# Nanobody swaps at the surface of a winged helix-turn-helix regulator

The surface covered by this nanobody runs from a helical patch, across neighboring strands, to a loop, and mixes small hydrophobic side chains with positively charged arginines. It belongs to a winged helix-turn-helix transcriptional regulator from an unclassified Streptomyces, possibly represented here by a single domain. All structures and binding changes described are computed predictions, not experimental observations.

Target sequence: MPEEVEEARRQMCRVLTTISGRWKMEILRLLNERTHRFGEFRHEIPQVTQHMLTKQLRELESDGLMDRTVYAEVSPRVESTLTDKARSP

Starting nanobody: QVQLQESGGGLVQPGGSLRLSCAASGSNFIVLGAGWYRQVPGKERELVATIYGGGSTKFADSARGRFTISRGNAKNTVYLQMNNLKPEDTAVYYCWSIHDGLGEEVTWGQGTQVTVSS

Predicted structure:
């Protein structure tokens, strides 16, 4: 590929990564304040789709930055919480 | 858009065993957690067992040591093995599961009757 075309492709990838990173940064900001449930994220970030939010939560959990914890008592539910890794000194 | 299909209930004598099944259909979503509640008519429901997405399990005191919970190889079915059953285990057993991709909301099965009587 011509060098200019390959550089343009790399720059587009960086932009797309930055947009995804903005969703993740907002989720992490919210979690730094308190534990959240899925619906609470949707309320705080009304522009995010259910599909995209699911993807971001999976990726953050896979990266070790948050946990999704099932609480079954009283009524089964999931709460998302920052990990110690995400709070790290 | 997930439906839970429960089976395996019935009538058994004290000391007997039953295996309950809860099969999820209509979705490819990841199960974050699943489990069983039970309810005796006129009483509040009681959490019996939970299996988490990572495979760890938790049991009510009344079930510990007698019941086990597991997932099938395809991970779309959850099993509750109930051993050394007692009359106090008589109830309607409701499975539940939480799937990501569906707003992390719980889905309930329709219930299956377990009756422990001589």
């Amino acid at each position: 590929m011509p060098e200019e075309v390959e550089e343009a492709r790399r720059q587009m990838c960086r932009v797309l990564t930055t947009i995804s990173g903005r969703w993740k940064m907002e989720i992490l900001r919210l979690l730094n304040e308190r534990t959240h449930r899925f619906g609470e994220f949707r309320h705080e970030i009304p522009q995010v789709t259910q599909h995209m939010l699911t993807k971001q939560l999976r990726e953050l959990e896979s990266d070790g930055l948050m946990d999704r914890t099932v609480y079954a008592e009283v009524s089964p539910r999931v709460e998302s919480t920052l990990t110690d890794k995400a709070r790290s000194p | 858009q997930v439906q839970l299909q429960e089976s395996g209930g019935g009538l058994v004598q004290p000391g007997g065993s039953l295996r309950l099944s809860c099969a999820a259909s209509g979705s490819n979503f990841i199960v974050l957690g699943a489990g069983w509640y039970r309810q005796v008519p006129g009483k509040e429901r009681e959490l019996v067992a939970t299996i988490y997405g990572g495979g760890s399990t938790k049991f009510a005191d009344s079930a510990r040591g007698r019941f086990t919970i597991s997932r099938g190889n395809a991970k779309n079915t959850v099993y509750l093995q109930m051993n050394n059953l007692k009359p106090e285990d008589t109830a309607v057993y409701y499975c539940w599961s939480i799937h990501d991709g569906l707003g992390e909301e719980v889905t309930w099965g329709q219930g299956t009757q377990v009756t422990v009587s001589s």

Numbering is sequential along each chain and follows no antibody scheme. Initially, binder L32, W96, I98, V106 and W108 cover the target's strands and loop around V70, P76 and V78, while binder D100 and E104 pair with target arginines. Each mutant is built from, and compared with, the incumbent, the best design so far. All swaps are in the binder.

## Mutant 1

With T50->Y in CDR2 and D100->P in CDR3, predicted affinity is far lower. In the incumbent, T50 rests against target A72 and D100 forms salt bridges with target R58 and R68, whereas the mutant cannot be placed reliably. Losing the charge is a plausible cause, although the bulky tyrosine may also contribute.

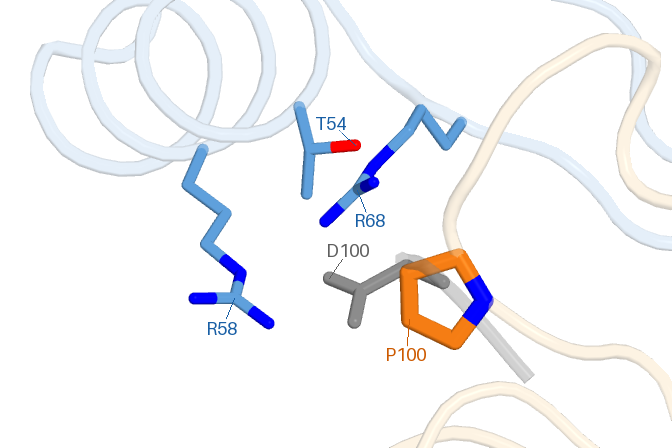
D100->P overlaid on the earlier pose, with the old side chain gray, the new one orange, and target T54, R58 and R68 blue. Each close-up shows one of several predicted models, with close polar atoms joined by dashes; the text follows the consensus of the predictions, so the two can differ.

## Mutant 2

N28->D in CDR1 and L102->Q in CDR3 improve predicted binding, and this mutant becomes the incumbent. Binder position 28, previously without a stable partner, gains a backbone hydrogen bond to target R58, and binder D100 gains one to target T54. Position 102 still only grazes target Q50. An acid may suit this arginine-rich region, but neither swap is tested alone.

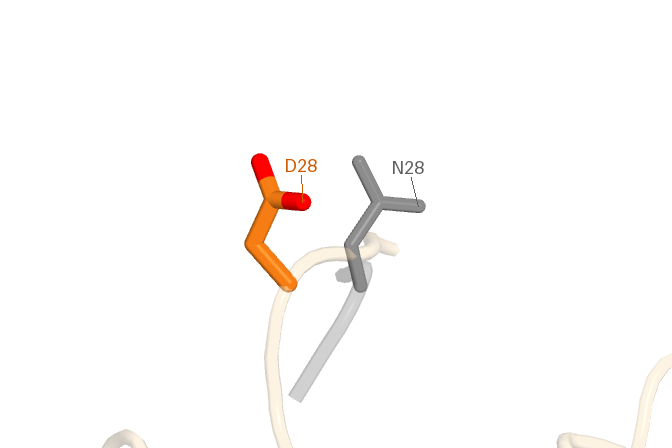
N28->D, with no target residue near enough to be drawn.

## Mutant 3

Combining D28->Y, L32->M and I98->N greatly reduces predicted binding and leaves no dependable binding geometry. Binder L32 ordinarily lies against target R68 and V78, and I98 against target P76, R77 and V78. A polar asparagine probably suits that patch poorly, though the CDR1 swaps could matter as much.

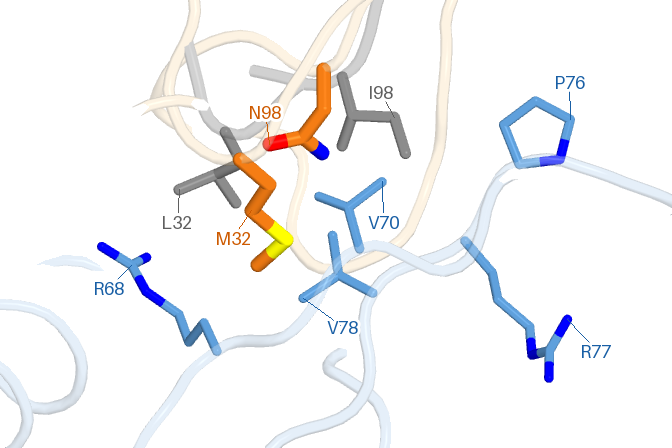
L32->M and I98->N overlaid on the earlier pose, beside target R68, V70, P76, R77 and V78.

## Mutant 4

V106->P, late in CDR3, leaves predicted binding essentially unchanged, and the incumbent stays. Proline meets target P76 as valine does, suggesting that either compact nonpolar residue serves. Binder framework residue L47 loses its contact with target E73 at no evident cost.

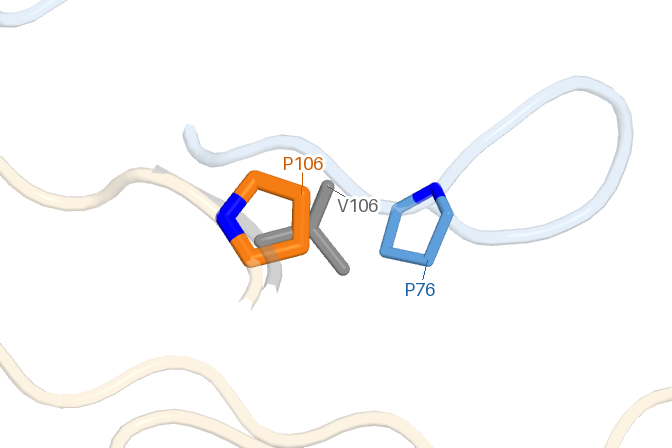
V106->P beside target P76.

## Mutant 5

The set D28->T, H99->V and Q102->Y is computed to be unfavorable. Binder position 28 loses its hydrogen bond to target R58, and the CDR3 swaps add no firm contact. Binder I30 also stops packing against target R58, L32 leaves target V78, and D100 loses its hydrogen bond to target T54, suggesting a wider loosening.

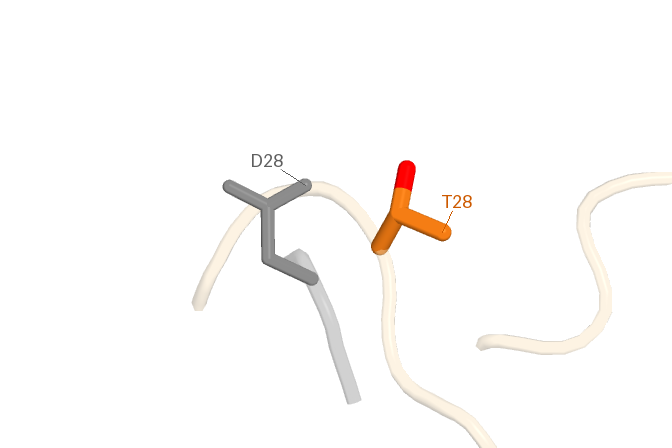
D28->T, with the old binder overlaid on the new pose and no target residue close enough to draw.

## Mutant 6

Predicted affinity is much lower with D28->E, W96->M and G103->Y, and the binder's placement becomes uncertain. In the incumbent, W96 spans target V70, A72 and P76. Methionine may be unable to replace that broad ring, or tyrosine may crowd target F38 and Q50, which binder G103 only brushes.

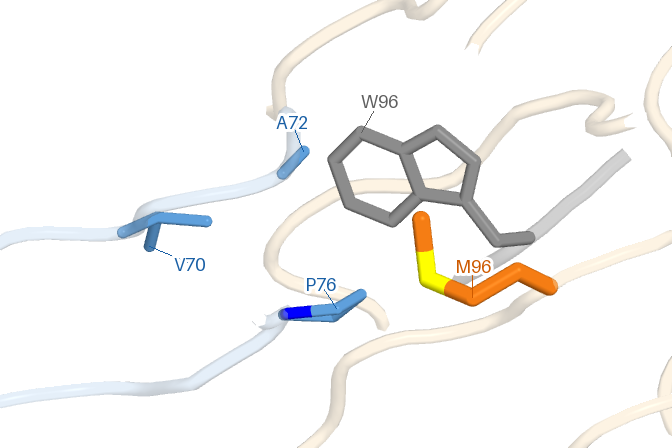
W96->M beside target V70, A72 and P76.

## Mutant 7

The adjacent CDR3 swaps G103->P and E104->D reduce predicted binding. Proline settles against target F38 and V78, while the shorter acid trades a salt bridge with target R68 for one with target R37 and hydrogen-bonds to the target backbone at F38 and G39. These gains apparently fail to offset the lost R68 pairing or a stiffer loop.

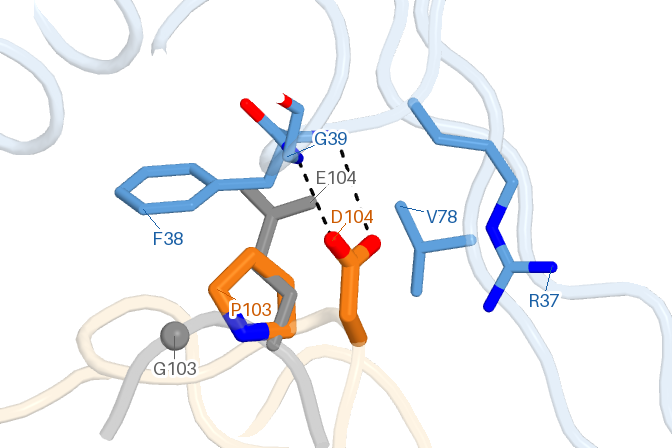
G103->P and E104->D near target R37, F38, G39 and V78, with the old binder overlaid on the new pose.

## Mutant 8

Together, G33->F, Q102->L and E104->W are computed to be strongly unfavorable, and no trustworthy complex emerges. Tryptophan cannot reproduce the salt bridge from binder E104 to target R68. Phenylalanine may also lack room in CDR1, where G33 lightly touches target V70.

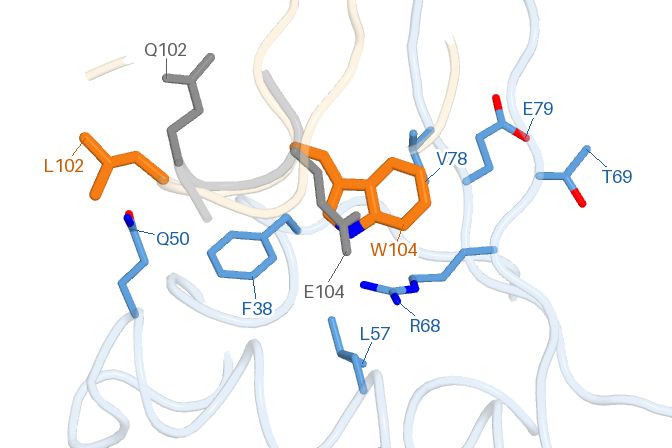
E104->W and Q102->L overlaid on the earlier pose, among target residues including F38, Q50, R68 and V78.

## Mutant 9

With L32->A, I98->T and D100->N, predicted binding is sharply reduced. The new contacts cannot be resolved, but chemistry suggests two costs. Alanine and threonine offer less nonpolar surface around target V78, and asparagine lacks the charge that pairs with target R58 and R68.

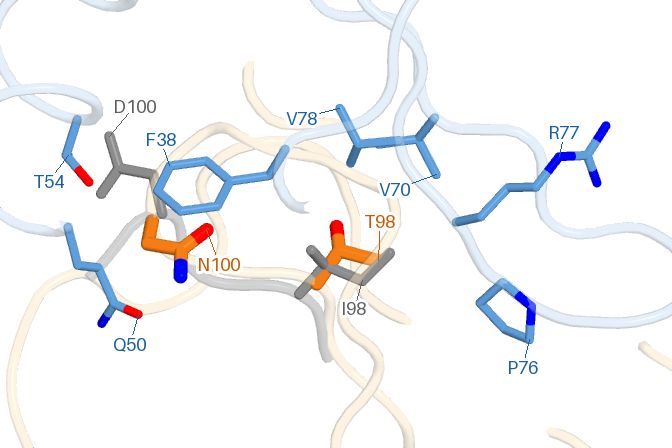
D100->N and I98->T overlaid on the earlier pose, among target residues including T54, P76, R77 and V78.

## Mutant 10

I30->P, G33->L and G103->A give far lower predicted affinity and no well-defined arrangement. Binder I30 normally leans on target R58, while both glycines just skim the target. Proline may distort CDR1, and side chains at the glycine positions may restrict the loops or crowd the interface.

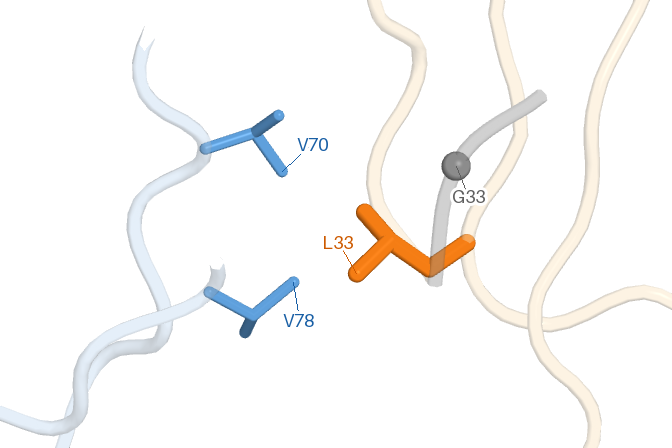
G33->L beside target V70 and V78.

## Mutant 11

Y52->G in CDR2 gives higher predicted affinity and is carried forward. Removing the ring nearly abolishes this position's contact with target V70. Elsewhere, binder D28 exchanges its hydrogen bond to target R58 for a salt bridge, D100 loses its hydrogen bond to target T54, and E104 leaves target V78. Less bulk may let the binder settle more comfortably, although the contacts alone do not establish why.

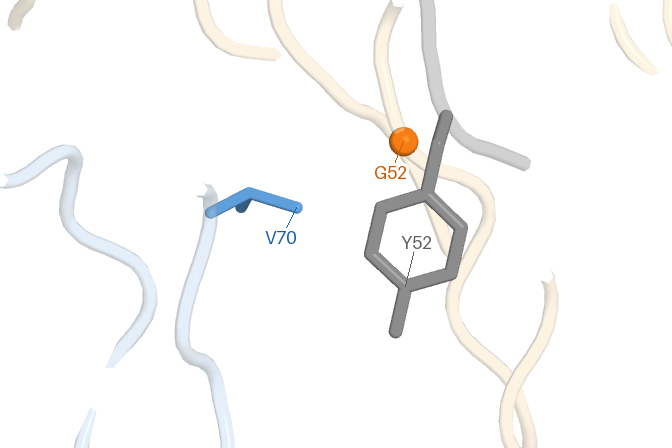
Y52->G beside target V70.

## Mutant 12

The pair G52->V and D100->E is computed to be highly unfavorable, with no reliable fit to the target. Glutamate keeps the charge of binder D100 but may be too long for its site among target T54, R58 and R68. Valine also restores bulk near target V70, so the cause remains ambiguous.

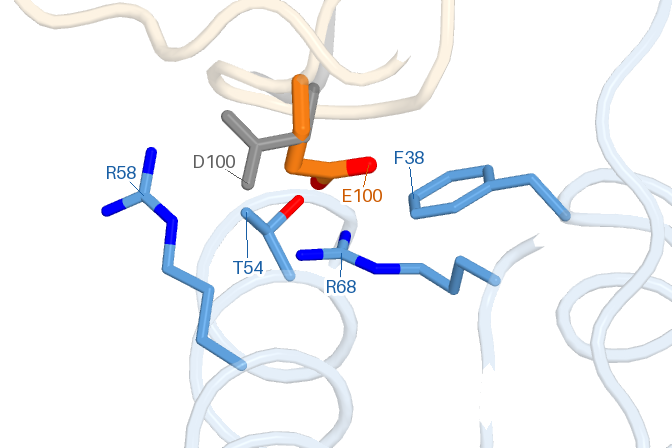
D100->E overlaid on the earlier pose, beside target F38, T54, R58 and R68.

## Mutant 13

Predicted binding is greatly reduced by G52->Y, I98->Q and G103->H, and the binder's orientation is unresolved. Earlier incumbents accommodate Y52, so suspicion falls more on the polar glutamine facing target P76 and V78, or on the large histidine near target F38.

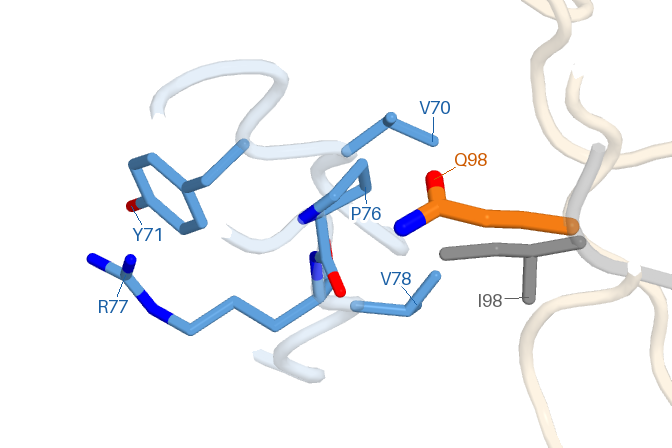
I98->Q beside target V70, Y71, P76, R77 and V78.

## Mutant 14

V106->P, now in the G52 background, again leaves predicted binding about unchanged and is not retained. Contact with target P76 persists. Binder D28 returns from a salt bridge to a backbone hydrogen bond with target R58, while binder D100 regains its hydrogen bond to target T54 and E104 its contact with target V78. These arrangements seem roughly equivalent.

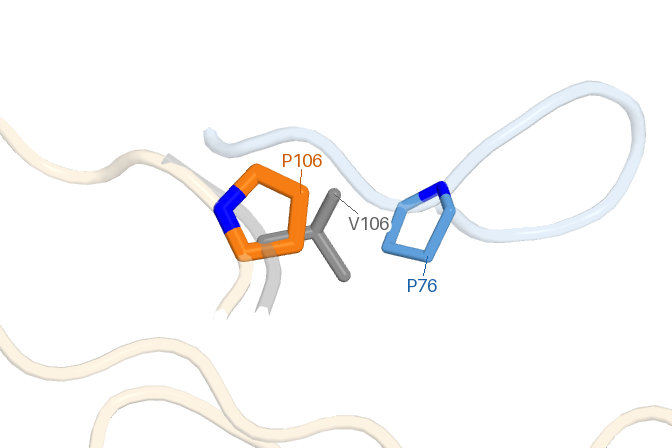
V106->P next to target P76.

## Mutant 15

I30->L and G101->M make predicted affinity much lower, and no credible placement is found. Leucine changes the shape presented to target R58. Methionine adds a long side chain where glycine scarcely reaches target Q50 and T54, and might displace the neighboring binder D100.

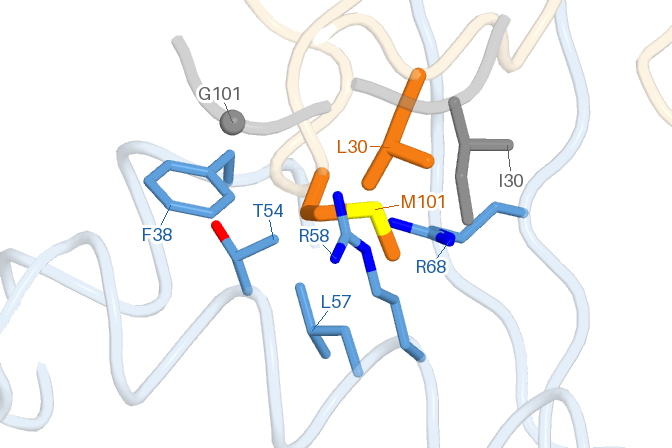
G101->M and I30->L overlaid on the earlier pose, beside target F38, T54, L57, R58 and R68.

## Mutant 16

G33->F with I98->T severely reduces predicted binding, leaving the new contacts uncertain. Phenylalanine may crowd target V70, while threonine probably covers target P76, R77 and V78 less well than isoleucine. Both swaps appear in earlier mutants with large predicted losses, but neither is isolated.

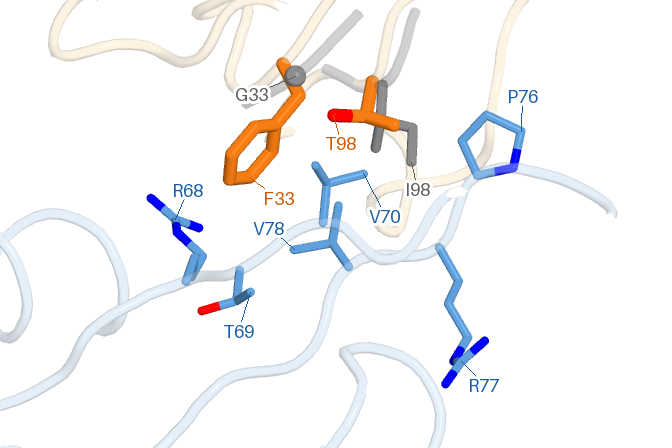
G33->F and I98->T beside target R68, T69, V70, P76, R77 and V78.

## Mutant 17

After Q102->Y, predicted binding is effectively unchanged, so the incumbent keeps glutamine. Either side chain makes only glancing contact with target Q50. This tolerance suggests that the loss in mutant 5 owes more to its other swaps.

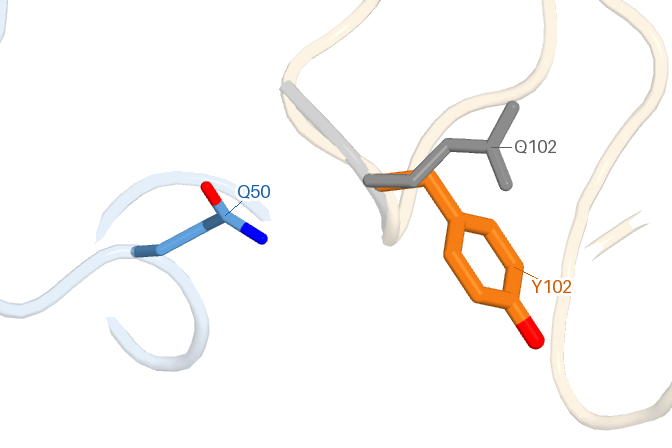
Q102->Y beside target Q50.

## Mutant 18

L32->M and V106->I are computed to be strongly unfavorable. Methionine still lies against target R68 and V78, and isoleucine against target P76. Binder D28 loses its salt bridge to target R58, while binder E104 gains contact with target V78. These modest shifts do not readily explain so large a loss.

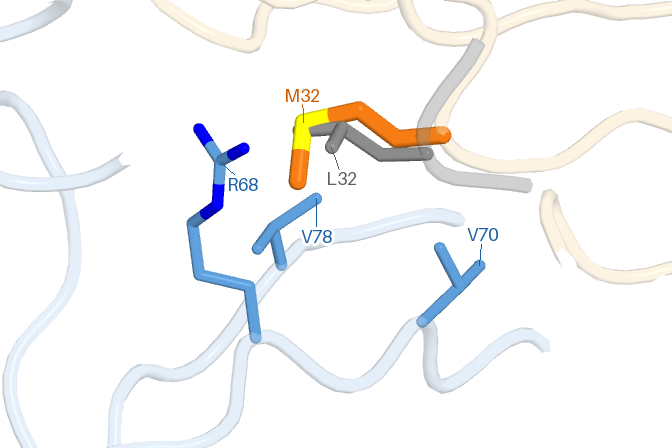
L32->M beside target R68, V70 and V78.

## Mutant 19

With H99->S, G103->T and V106->P, all in CDR3, predicted affinity is higher, and this mutant becomes the incumbent. The contacts offer no explanation: binder position 99 still lacks a stable partner, 103 grazes target F38 and Q50, and 106 rests on target P76. Since V106->P alone is neutral, the gain presumably involves one or both of the other swaps, perhaps through loop shape.

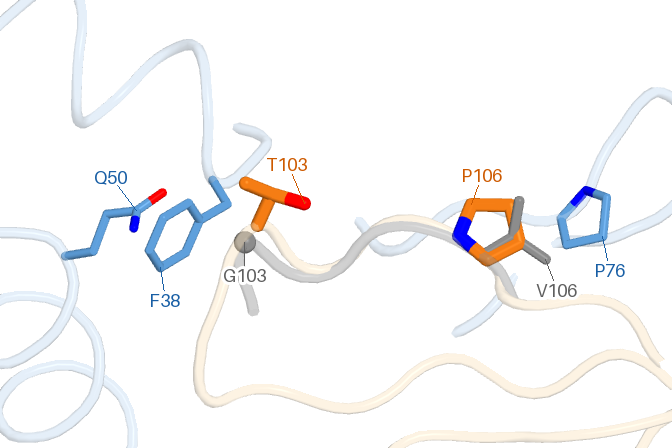
G103->T and V106->P beside target F38, Q50 and P76.

## What the predictions favor

The best design overall is mutant 19, which carries N28->D, Y52->G, H99->S, L102->Q, G103->T and V106->P. Its predicted affinity is far higher than that of the starting nanobody, and its interface is modelled with moderate confidence.

Final nanobody: QVQLQESGGGLVQPGGSLRLSCAASGSDFIVLGAGWYRQVPGKERELVATIGGGGSTKFADSARGRFTISRGNAKNTVYLQMNNLKPEDTAVYYCWSISDGQTEEPTWGQGTQVTVSS

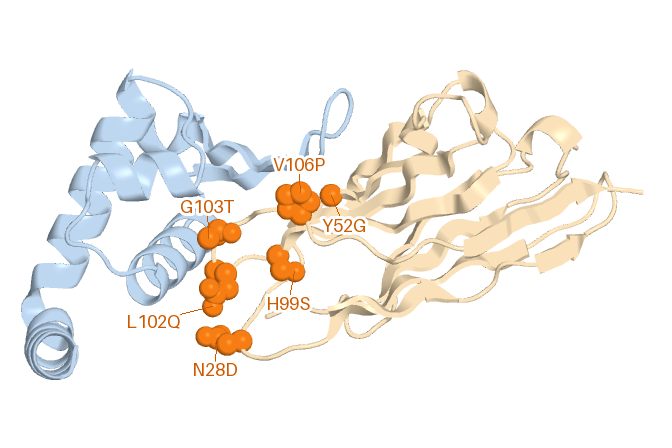
The final complex, with the target pale blue, the binder pale orange, and side chains that differ from the start as orange spheres.

The predictions favor acidic residues facing the target's arginines. Binder D28 pairs with target R58, D100 with target R58 and R68, E104 with target R68, and E105 with target R37. Length may matter as well as charge, since mutants exchanging aspartate and glutamate at binder positions 28, 100 or 104 all have lower predicted affinity.

They also favor nonpolar cover over target V70, A72, P76 and V78. Binder L32, W96, I98 and a valine or proline at 106 supply it, helped by framework Y37, L47 and W108. Binder Y37 also hydrogen-bonds to the backbone of target A72, and binder I30 rests against target R58.

Elsewhere in the binder, glycine is preferred to tyrosine at 52, position 102 accepts glutamine or tyrosine, and 103 accommodates threonine. The swaps to avoid appear to be polar residues at 98, replacements for L32 or W96, bulk at G33 or G101, and loss of the acids. These cautions remain inferences, because each rests on mutants carrying several swaps.